# Fitting a minibinder to RsfA

The starting design is a 63-residue minibinder that rests two helices and a trailing loop against RsfA, an anti-sigma-F factor antagonist from Actinomycetes.

Target sequence: MNPTQAGSFTTPVSNALKATIQHHDSAVIIHARGEIDAANEHTWQDLVTKAAAATTAPEPLVVNLNGLDFMGCCAVAVLAHEAERCRRRGVDVRLVSRDRAVARIIHACGYGDVLPVHPTTESALSAT

Starting binder: GIEEVLRRLREATPEEARAIIKQFFAESELYTSEDWDRLVDFFLENIDRFIGSNFFFPLRRGQ

Predicted starting complex, target first:
């Protein structure tokens, strides 16, 4: 069934966040795709809060950013605030990105100590 | 090229900058790794203007 040449238009949407939460052994991994901005910040915050609540010390919450095209400064702040809460109960929040520029940006925002960036999911899961 | 992108970003509002960055990402095959580094350097040099706004930065897709 190949129907769609009949002039049906989808208006472009400025925010297309898709994410899954994966349980890997006893760690929790968020896989985010698309983009995060002010229009979907509350969705991002709810997702991060839910994943953090599912994560039990001493296991980490891992946030895989490799599927994102764009990430607003507000999205980094959401992660940083959650990382502070998680630390109080012994849960580390660790980011994954193969783009080394991400670590530079996180540090420039002032969150380098609370949001370590790993090149792979394996590295993030095995860190101590 | 990258010089024009950076020139536009220097004068852009947050909404204009968003559009410029989305276009840069959509055309990313036209830009070198060095061009991406220059874009990142621009953000780092101007981070104080962008922290706390709806401005966002592209995340370079891996290979």
């Amino acid at each position: 069934m190949n129907p769609t040449q009949a002039g049906s238009f989808t208006t472009p949407v400025s925010n297309a966040l898709k994410a899954t939460i994966q349980h890997h052994d006893s760690a929790v991994i968020i896989h985010a795709r698309g983009e995060i901005d002010a229009a979907n910040e509350h969705t991002w915050q709810d997702l991060v809060t839910k994943a953090a609540a599912a994560t039990t010390a001493p296991e980490p919450l891992v946030v895989n950013l490799n599927g994102l095209d764009f990430m607003g400064c507000c999205a980094v702040a959401v992660l940083a605030h959650e990382a502070e809460r998680c630390r109080r109960r012994g849960v580390d929040v660790r980011l994954v990105s193969r783009d080394r520029a991400v670590a530079r940006i996180i540090h420039a925002c002032g969150y380098g100590d609370v949001l370590p960036v790993h090149p792979t999911t394996e590295s993030a899961l095995s860190a101590t | 090229g990258i010089e024009e992108v950076l020139r536009r970003l220097r004068e852009a509002t947050p909404e204009e900058a968003r559009a410029i960055i989305k276009q840069f990402f959509a055309e990313s095959e036209l830009y070198t790794s060095e061009d991406w580094d220059r874009l990142v350097d621009f953000f780092l040099e101007n981070i104080d203007r962008f922290i706390g706004s709806n401005f966002f930065f592209p995340l370079r897709r891996g290979q």

From binder helix 2, R18 and K22 form salt bridges with target D37 and E35, while F25 lies against target D69 and F70. Helix 3 brings V40, D41 and L44 to the target helix bearing A101, R104 and I105. In the binder's loop, F57 and L59 make backbone hydrogen bonds with target M71 and D69.

All structures and outcomes here are computed predictions, and real binding may differ. Each mutant is compared with the working design, the best so far, and its mutations are kept only if it scores higher.

## The loop and its flanking helices

What follows from F to H at position 57 and L to F at position 59?

Result: A predicted loss, with no reliable placement of the binder. F57 and L59 both lie against target M71, so a more polar ring and a bulkier neighbor may suit this hydrophobic patch poorly.

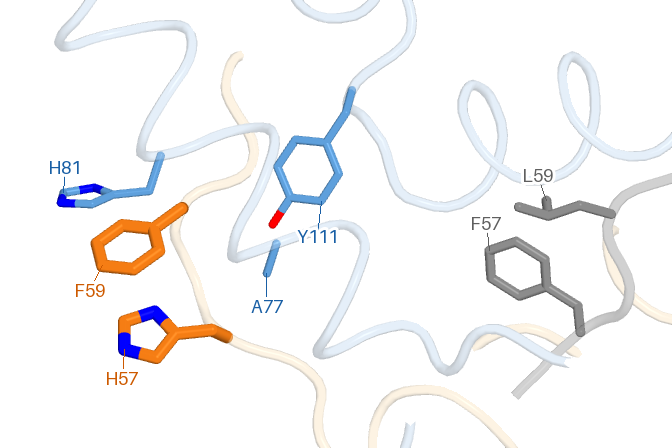
F to H at 57 and L to F at 59 near target A77, H81 and Y111, old binder overlaid on the new pose (old side chains gray, new orange, target blue). In every panel, a dashed line is a polar contact in that particular model; the text goes by what most predictions agree on, which may be fewer bonds.

How about F to Q at position 50, in helix 3, with F to S at position 57?

Result: The calculation disfavors the pair and leaves the pose uncertain. F50 only grazes target C73, whereas F57 covers target M71, C73 and I105, making its ring the likelier thing missed.

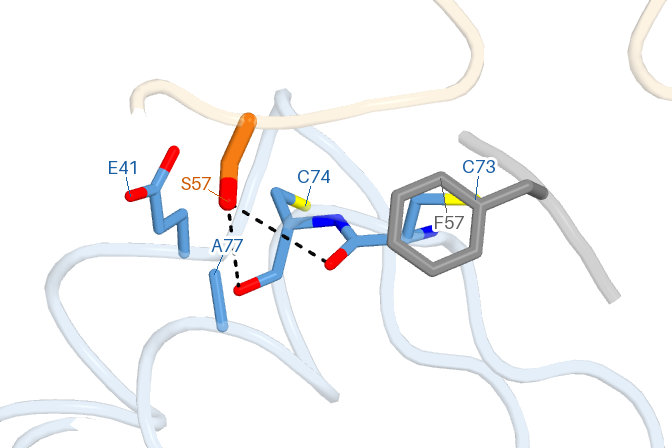
F to S at 57 near target C73 and C74, old binder overlaid on the new pose.

What comes of K to R at position 22 and F to I at position 56?

Result: This mutant scores below the working design and has no dependable pose. Both original residues touch target F70. Charge and hydrophobic character are preserved, so shape may matter at either site.

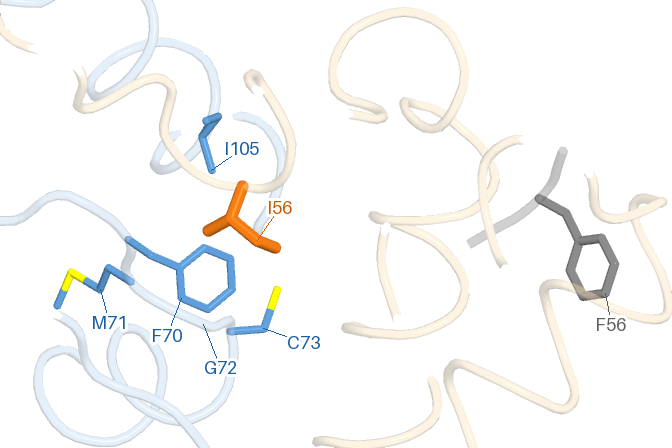
F to I at 56 near target F70 and M71, old binder overlaid on the new pose.

Do R to Y at position 18 and F to Y at position 50 make a difference?

Result: Essentially no predicted change, so neither is kept. The salt bridge to target D37 disappears, suggesting it is dispensable, and either ring at 50 merely brushes target C73.

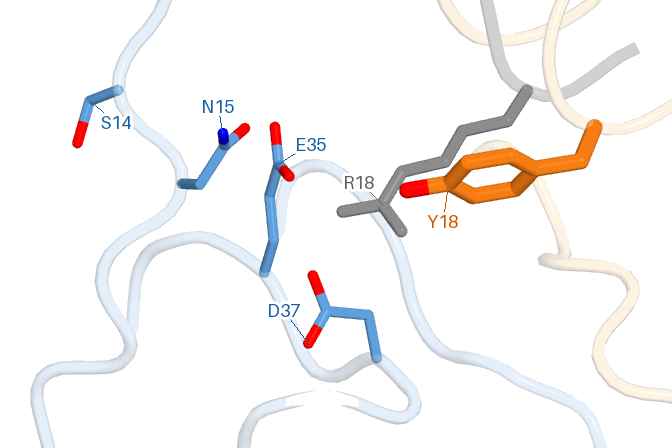
R to Y at 18, beside target E35 and D37.

And I to L at position 51 with R to E at position 61, both in the loop?

Result: Disfavored, with the binder's position unresolved. I51 originally rests on target C109, and R61 skims target D69 and R98. Altered branching or an acid near target D69 could be responsible.

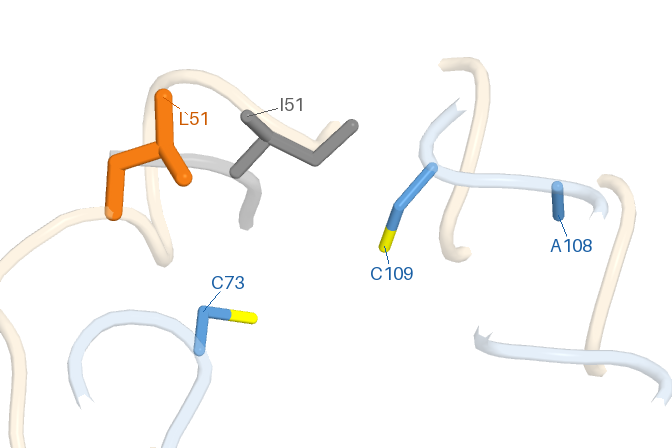
I to L at 51, near target A108 and C109.

## Around target F70 and its acidic border

What happens with V to M at position 40 and F to V at position 56?

Result: A large predicted gain, and this becomes the working design. In helix 3, the longer, flexible methionine keeps target A101 and also reaches target I105. Valine retains target F70 and adds target D37 and M71, perhaps because a smaller residue lets the loop settle closer. Binder L59 gains packing against target D69, while N54 eases off target A38. Neither mutation can be credited alone.

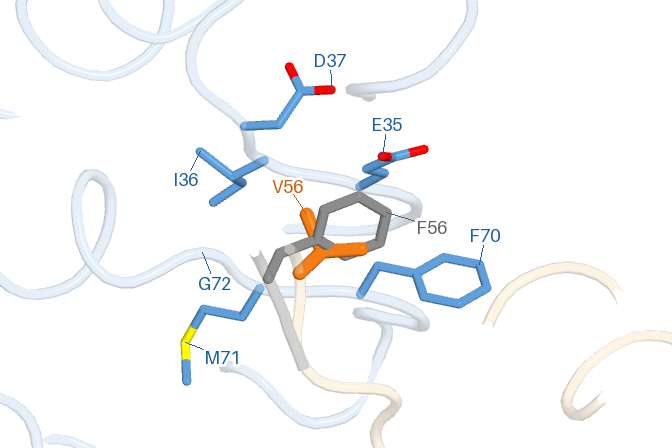
F to V at 56, among target D37, F70 and M71.

Where do I to L at position 21, in helix 2, and V to E at position 56 lead?

Result: Far below the working design. Leucine largely gives up isoleucine's contact with target F70, and glutamate sits close to target E35 and D37, where like charges probably repel. Binder R18 also loses a salt bridge to target E35, and F57 leaves target C73.

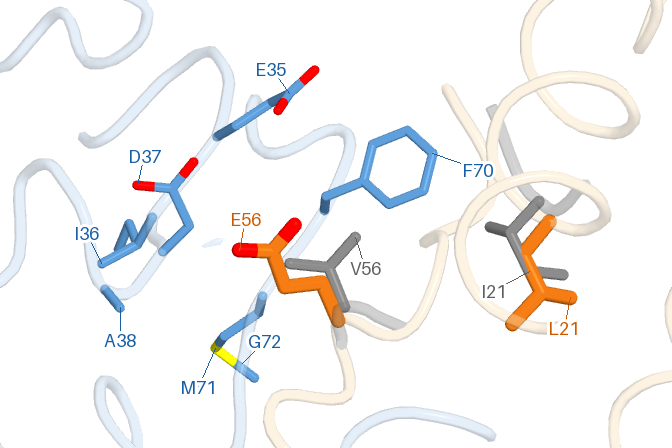
I to L at 21 and V to E at 56, with target E35, D37 and F70.

What of N to K at position 54 and R to P at position 60?

Result: Strongly disfavored, without a trustworthy pose. N54 has little target contact, but the R60 backbone hydrogen-bonds to target D99. Proline restricts the backbone and lacks an amide hydrogen, so it may disrupt that arrangement.

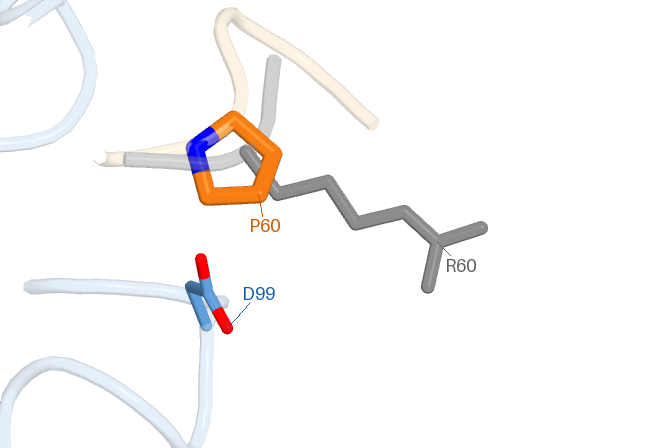
R to P at 60, beside target D99.

How does R to L at position 18 fare alongside F to Y at position 50?

Result: The calculation favors it, and both mutations are carried forward. Salt bridges to target E35 and D37 vanish, and neither new residue holds a steady target contact. Binder V56 does gain target G72, but the mutated residues' own contacts do not explain the improvement.

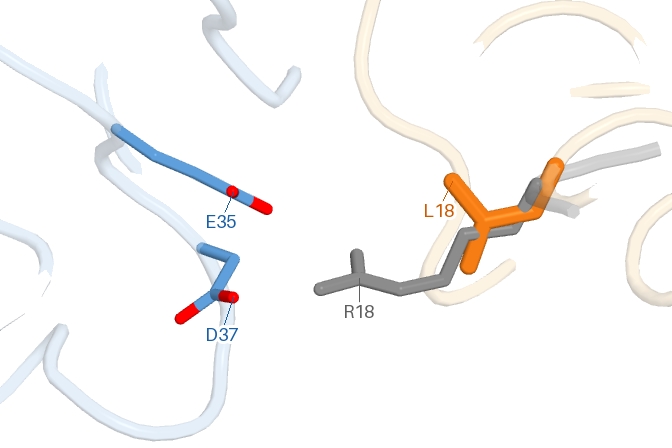
R to L at 18, with target E35 and D37.

What do V to I at position 56 and L to V at position 59 do?

Result: They bring a large predicted loss. Both keep their partners, with I56 adding target E35 and V59 adding target F70, yet binder F57 loses target C73. Resizing these side chains may shift the loop, and touching more residues need not mean fitting better.

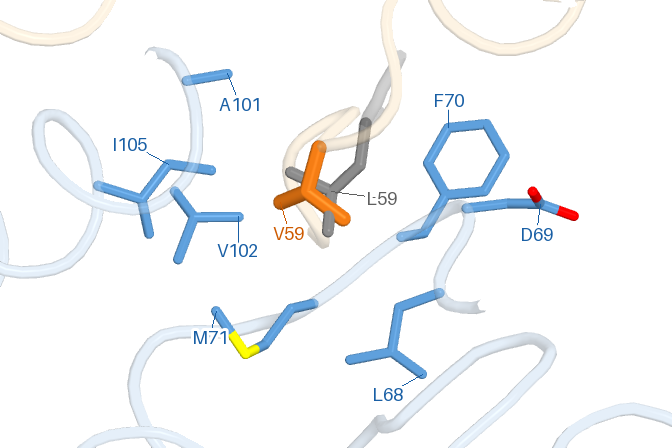
L to V at 59, near target L68, M71 and V102.

What should we expect from F to K at position 25 and P to L at position 58?

Result: The mutant scores far lower. Lysine adds a salt bridge to target D69, and both positions still meet target F70. The new charge pair may not repay the loss of an aromatic face, of proline's rigidity in the loop, or of both.

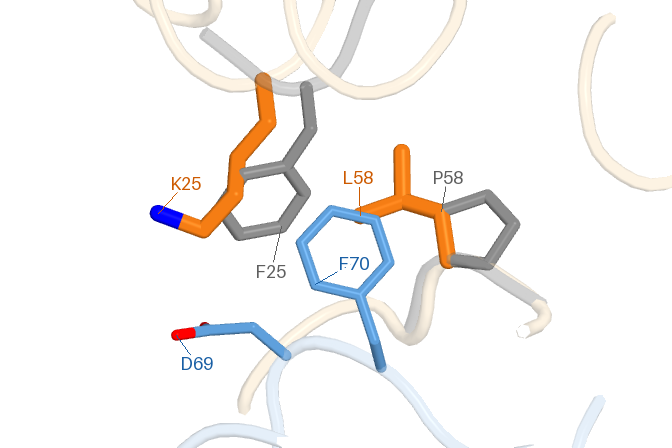
F to K at 25 and P to L at 58, against target D69 and F70.

And F to Y at position 25 with F to L at position 57?

Result: Heavily disfavored. Tyrosine adds a hydrogen bond to target D69. Leucine keeps the backbone bond to target M71 and contact with target I105 but misses target C73, suggesting it underfills the ring's space. Binder I47 and L59 also lose packing against target A108 and D69, respectively.

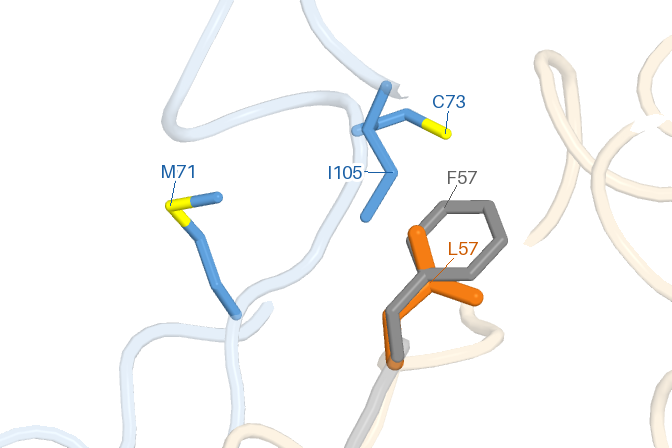
F to L at 57, with target M71, C73 and I105.

## The faces of helices 2 and 3

How does helix 2 respond to E to D at position 15 and I to A at position 21?

Result: A predicted gain, so both join the working design. Neither acid at 15 steadily contacts the target, and alanine hardly reaches target F70, where isoleucine rested. Relief of crowding is possible, but the contacts give no clear explanation.

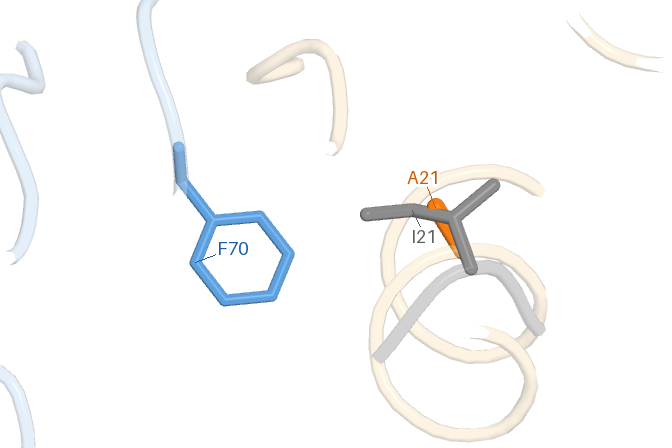
I to A at 21, beside target F70.

In helix 3, what follows M to V at position 40 and I to L at position 47?

Result: The pair scores below the working design. Position 47 still meets target A108, and binder L59 picks up target M71, but valine falls short of target I105. This suggests methionine's reach is useful, although the second mutation prevents certainty.

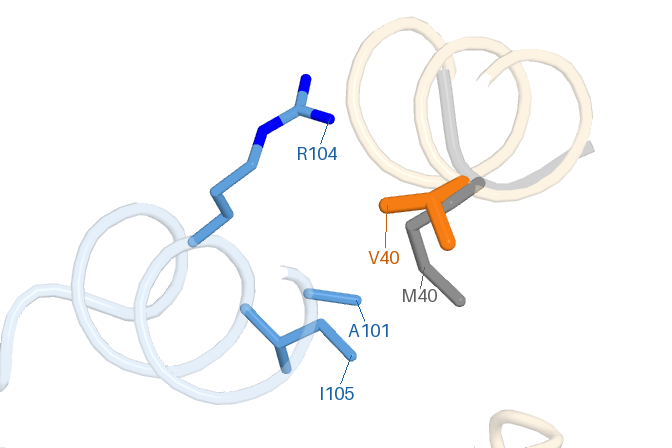
M to V at 40, facing target A101 and I105.

What about F to A at position 25 and R to S at position 60?

Result: A predicted loss. Serine preserves the backbone bond to target D99, while alanine keeps target F70 but loses target D69. The missing ring seems the likelier cause.

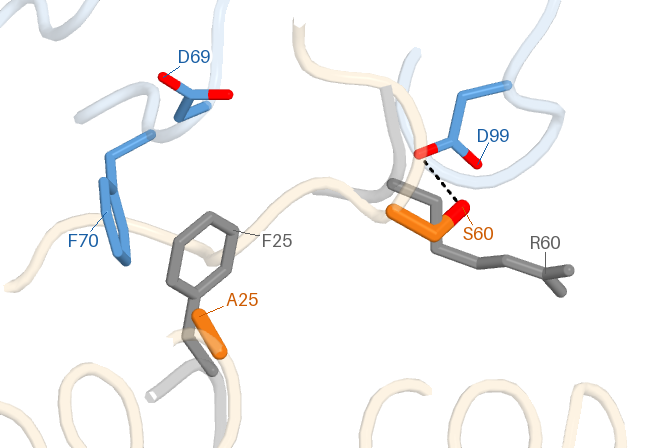
F to A at 25 and R to S at 60, with target D69, F70 and D99.

## The loop along target D69 to C73

How do F to L at position 57 and R to V at position 61 fare?

Result: The calculation strongly disfavors them. Leucine again misses target C73, and valine cannot make the salt bridge that R61 now forms with target D69. Both losses may contribute.

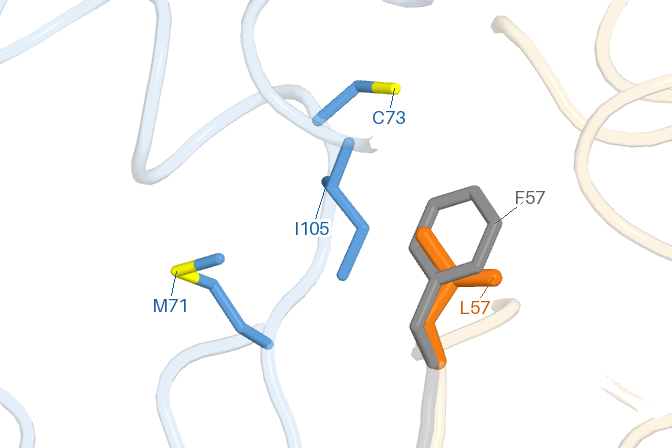
F to L at 57, near target C73 and I105.

What happens with V to S at position 56 and R to M at position 60?

Result: The mutant scores about level, and the working design stands. Serine keeps only target F70 from valine's contacts, while methionine retains the backbone bond to target D99. Valine's wider packing appears dispensable, unless the other mutation compensates.

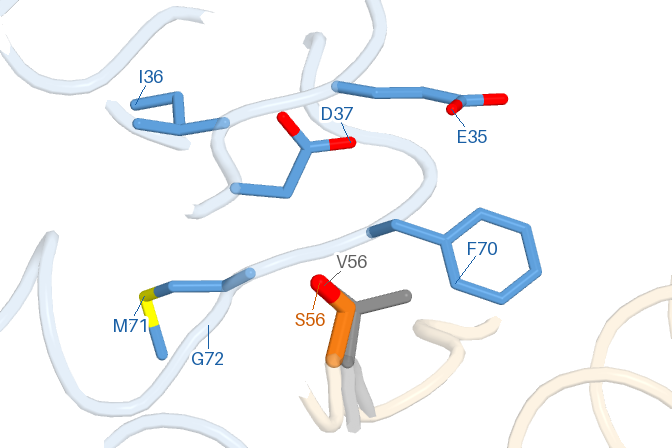
V to S at 56, among target D37, F70 and G72.

What comes of A to F at position 21 and F to M at position 57?

Result: A large predicted loss, and no convincing pose emerges. A ring at 21 might crowd target F70, while methionine may not reproduce phenylalanine's fit against target C73 and I105.

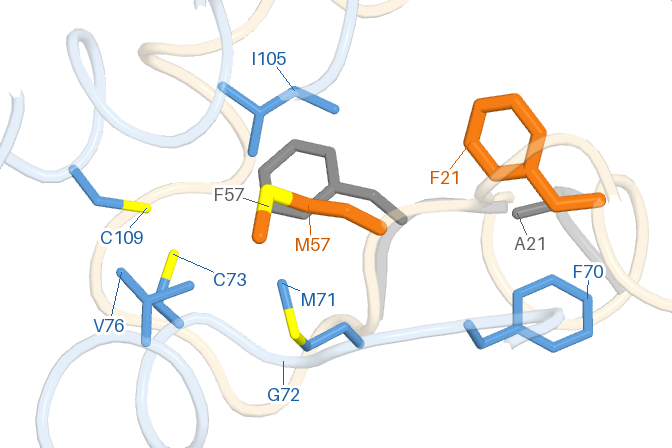
A to F at 21 and F to M at 57, with target F70, C73 and I105.

## The whole interface

The best design scores far above the start and has a confidently predicted interface. It carries E to D at position 15, R to L at 18, I to A at 21, V to M at 40, F to Y at 50 and F to V at 56.

Final binder: GIEEVLRRLREATPDEALAIAKQFFAESELYTSEDWDRLMDFFLENIDRYIGSNFVFPLRRGQ

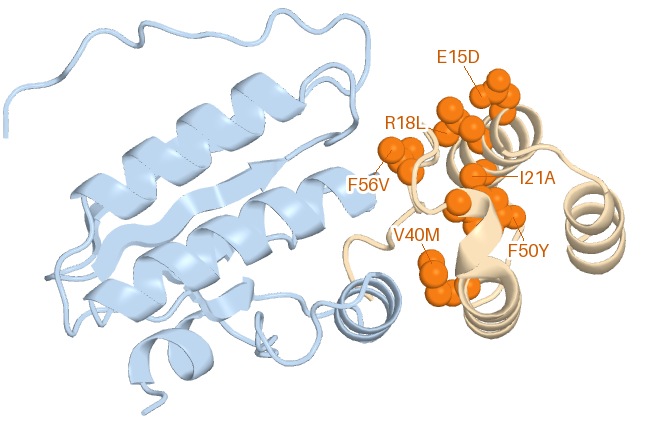
The final complex, target pale blue and binder pale orange, with side chains that differ from the start as orange spheres.

The predictions favor a binder loop held by backbone hydrogen bonds from F57, L59 and R60 to target M71, D69 and D99. Phenylalanine at 57 spans target C73 and I105, and every mutant replacing it scores lower, though always with a second mutation. L59 supplies hydrophobic packing against target L68 and V102, and R61 pairs with target D69.

Around target F70, the calculation favors binder F25, P58 and a small uncharged residue at 56, with K22 bridging to target E35. Along the target helix, it favors hydrophobic M40, L44 and I47, with binder D41 opposite target R104.

The predictions argue against an acid at 56, proline at 60 and possibly bulk at 21. They also caution against trading hydrophobic fit for an extra salt bridge or hydrogen bond.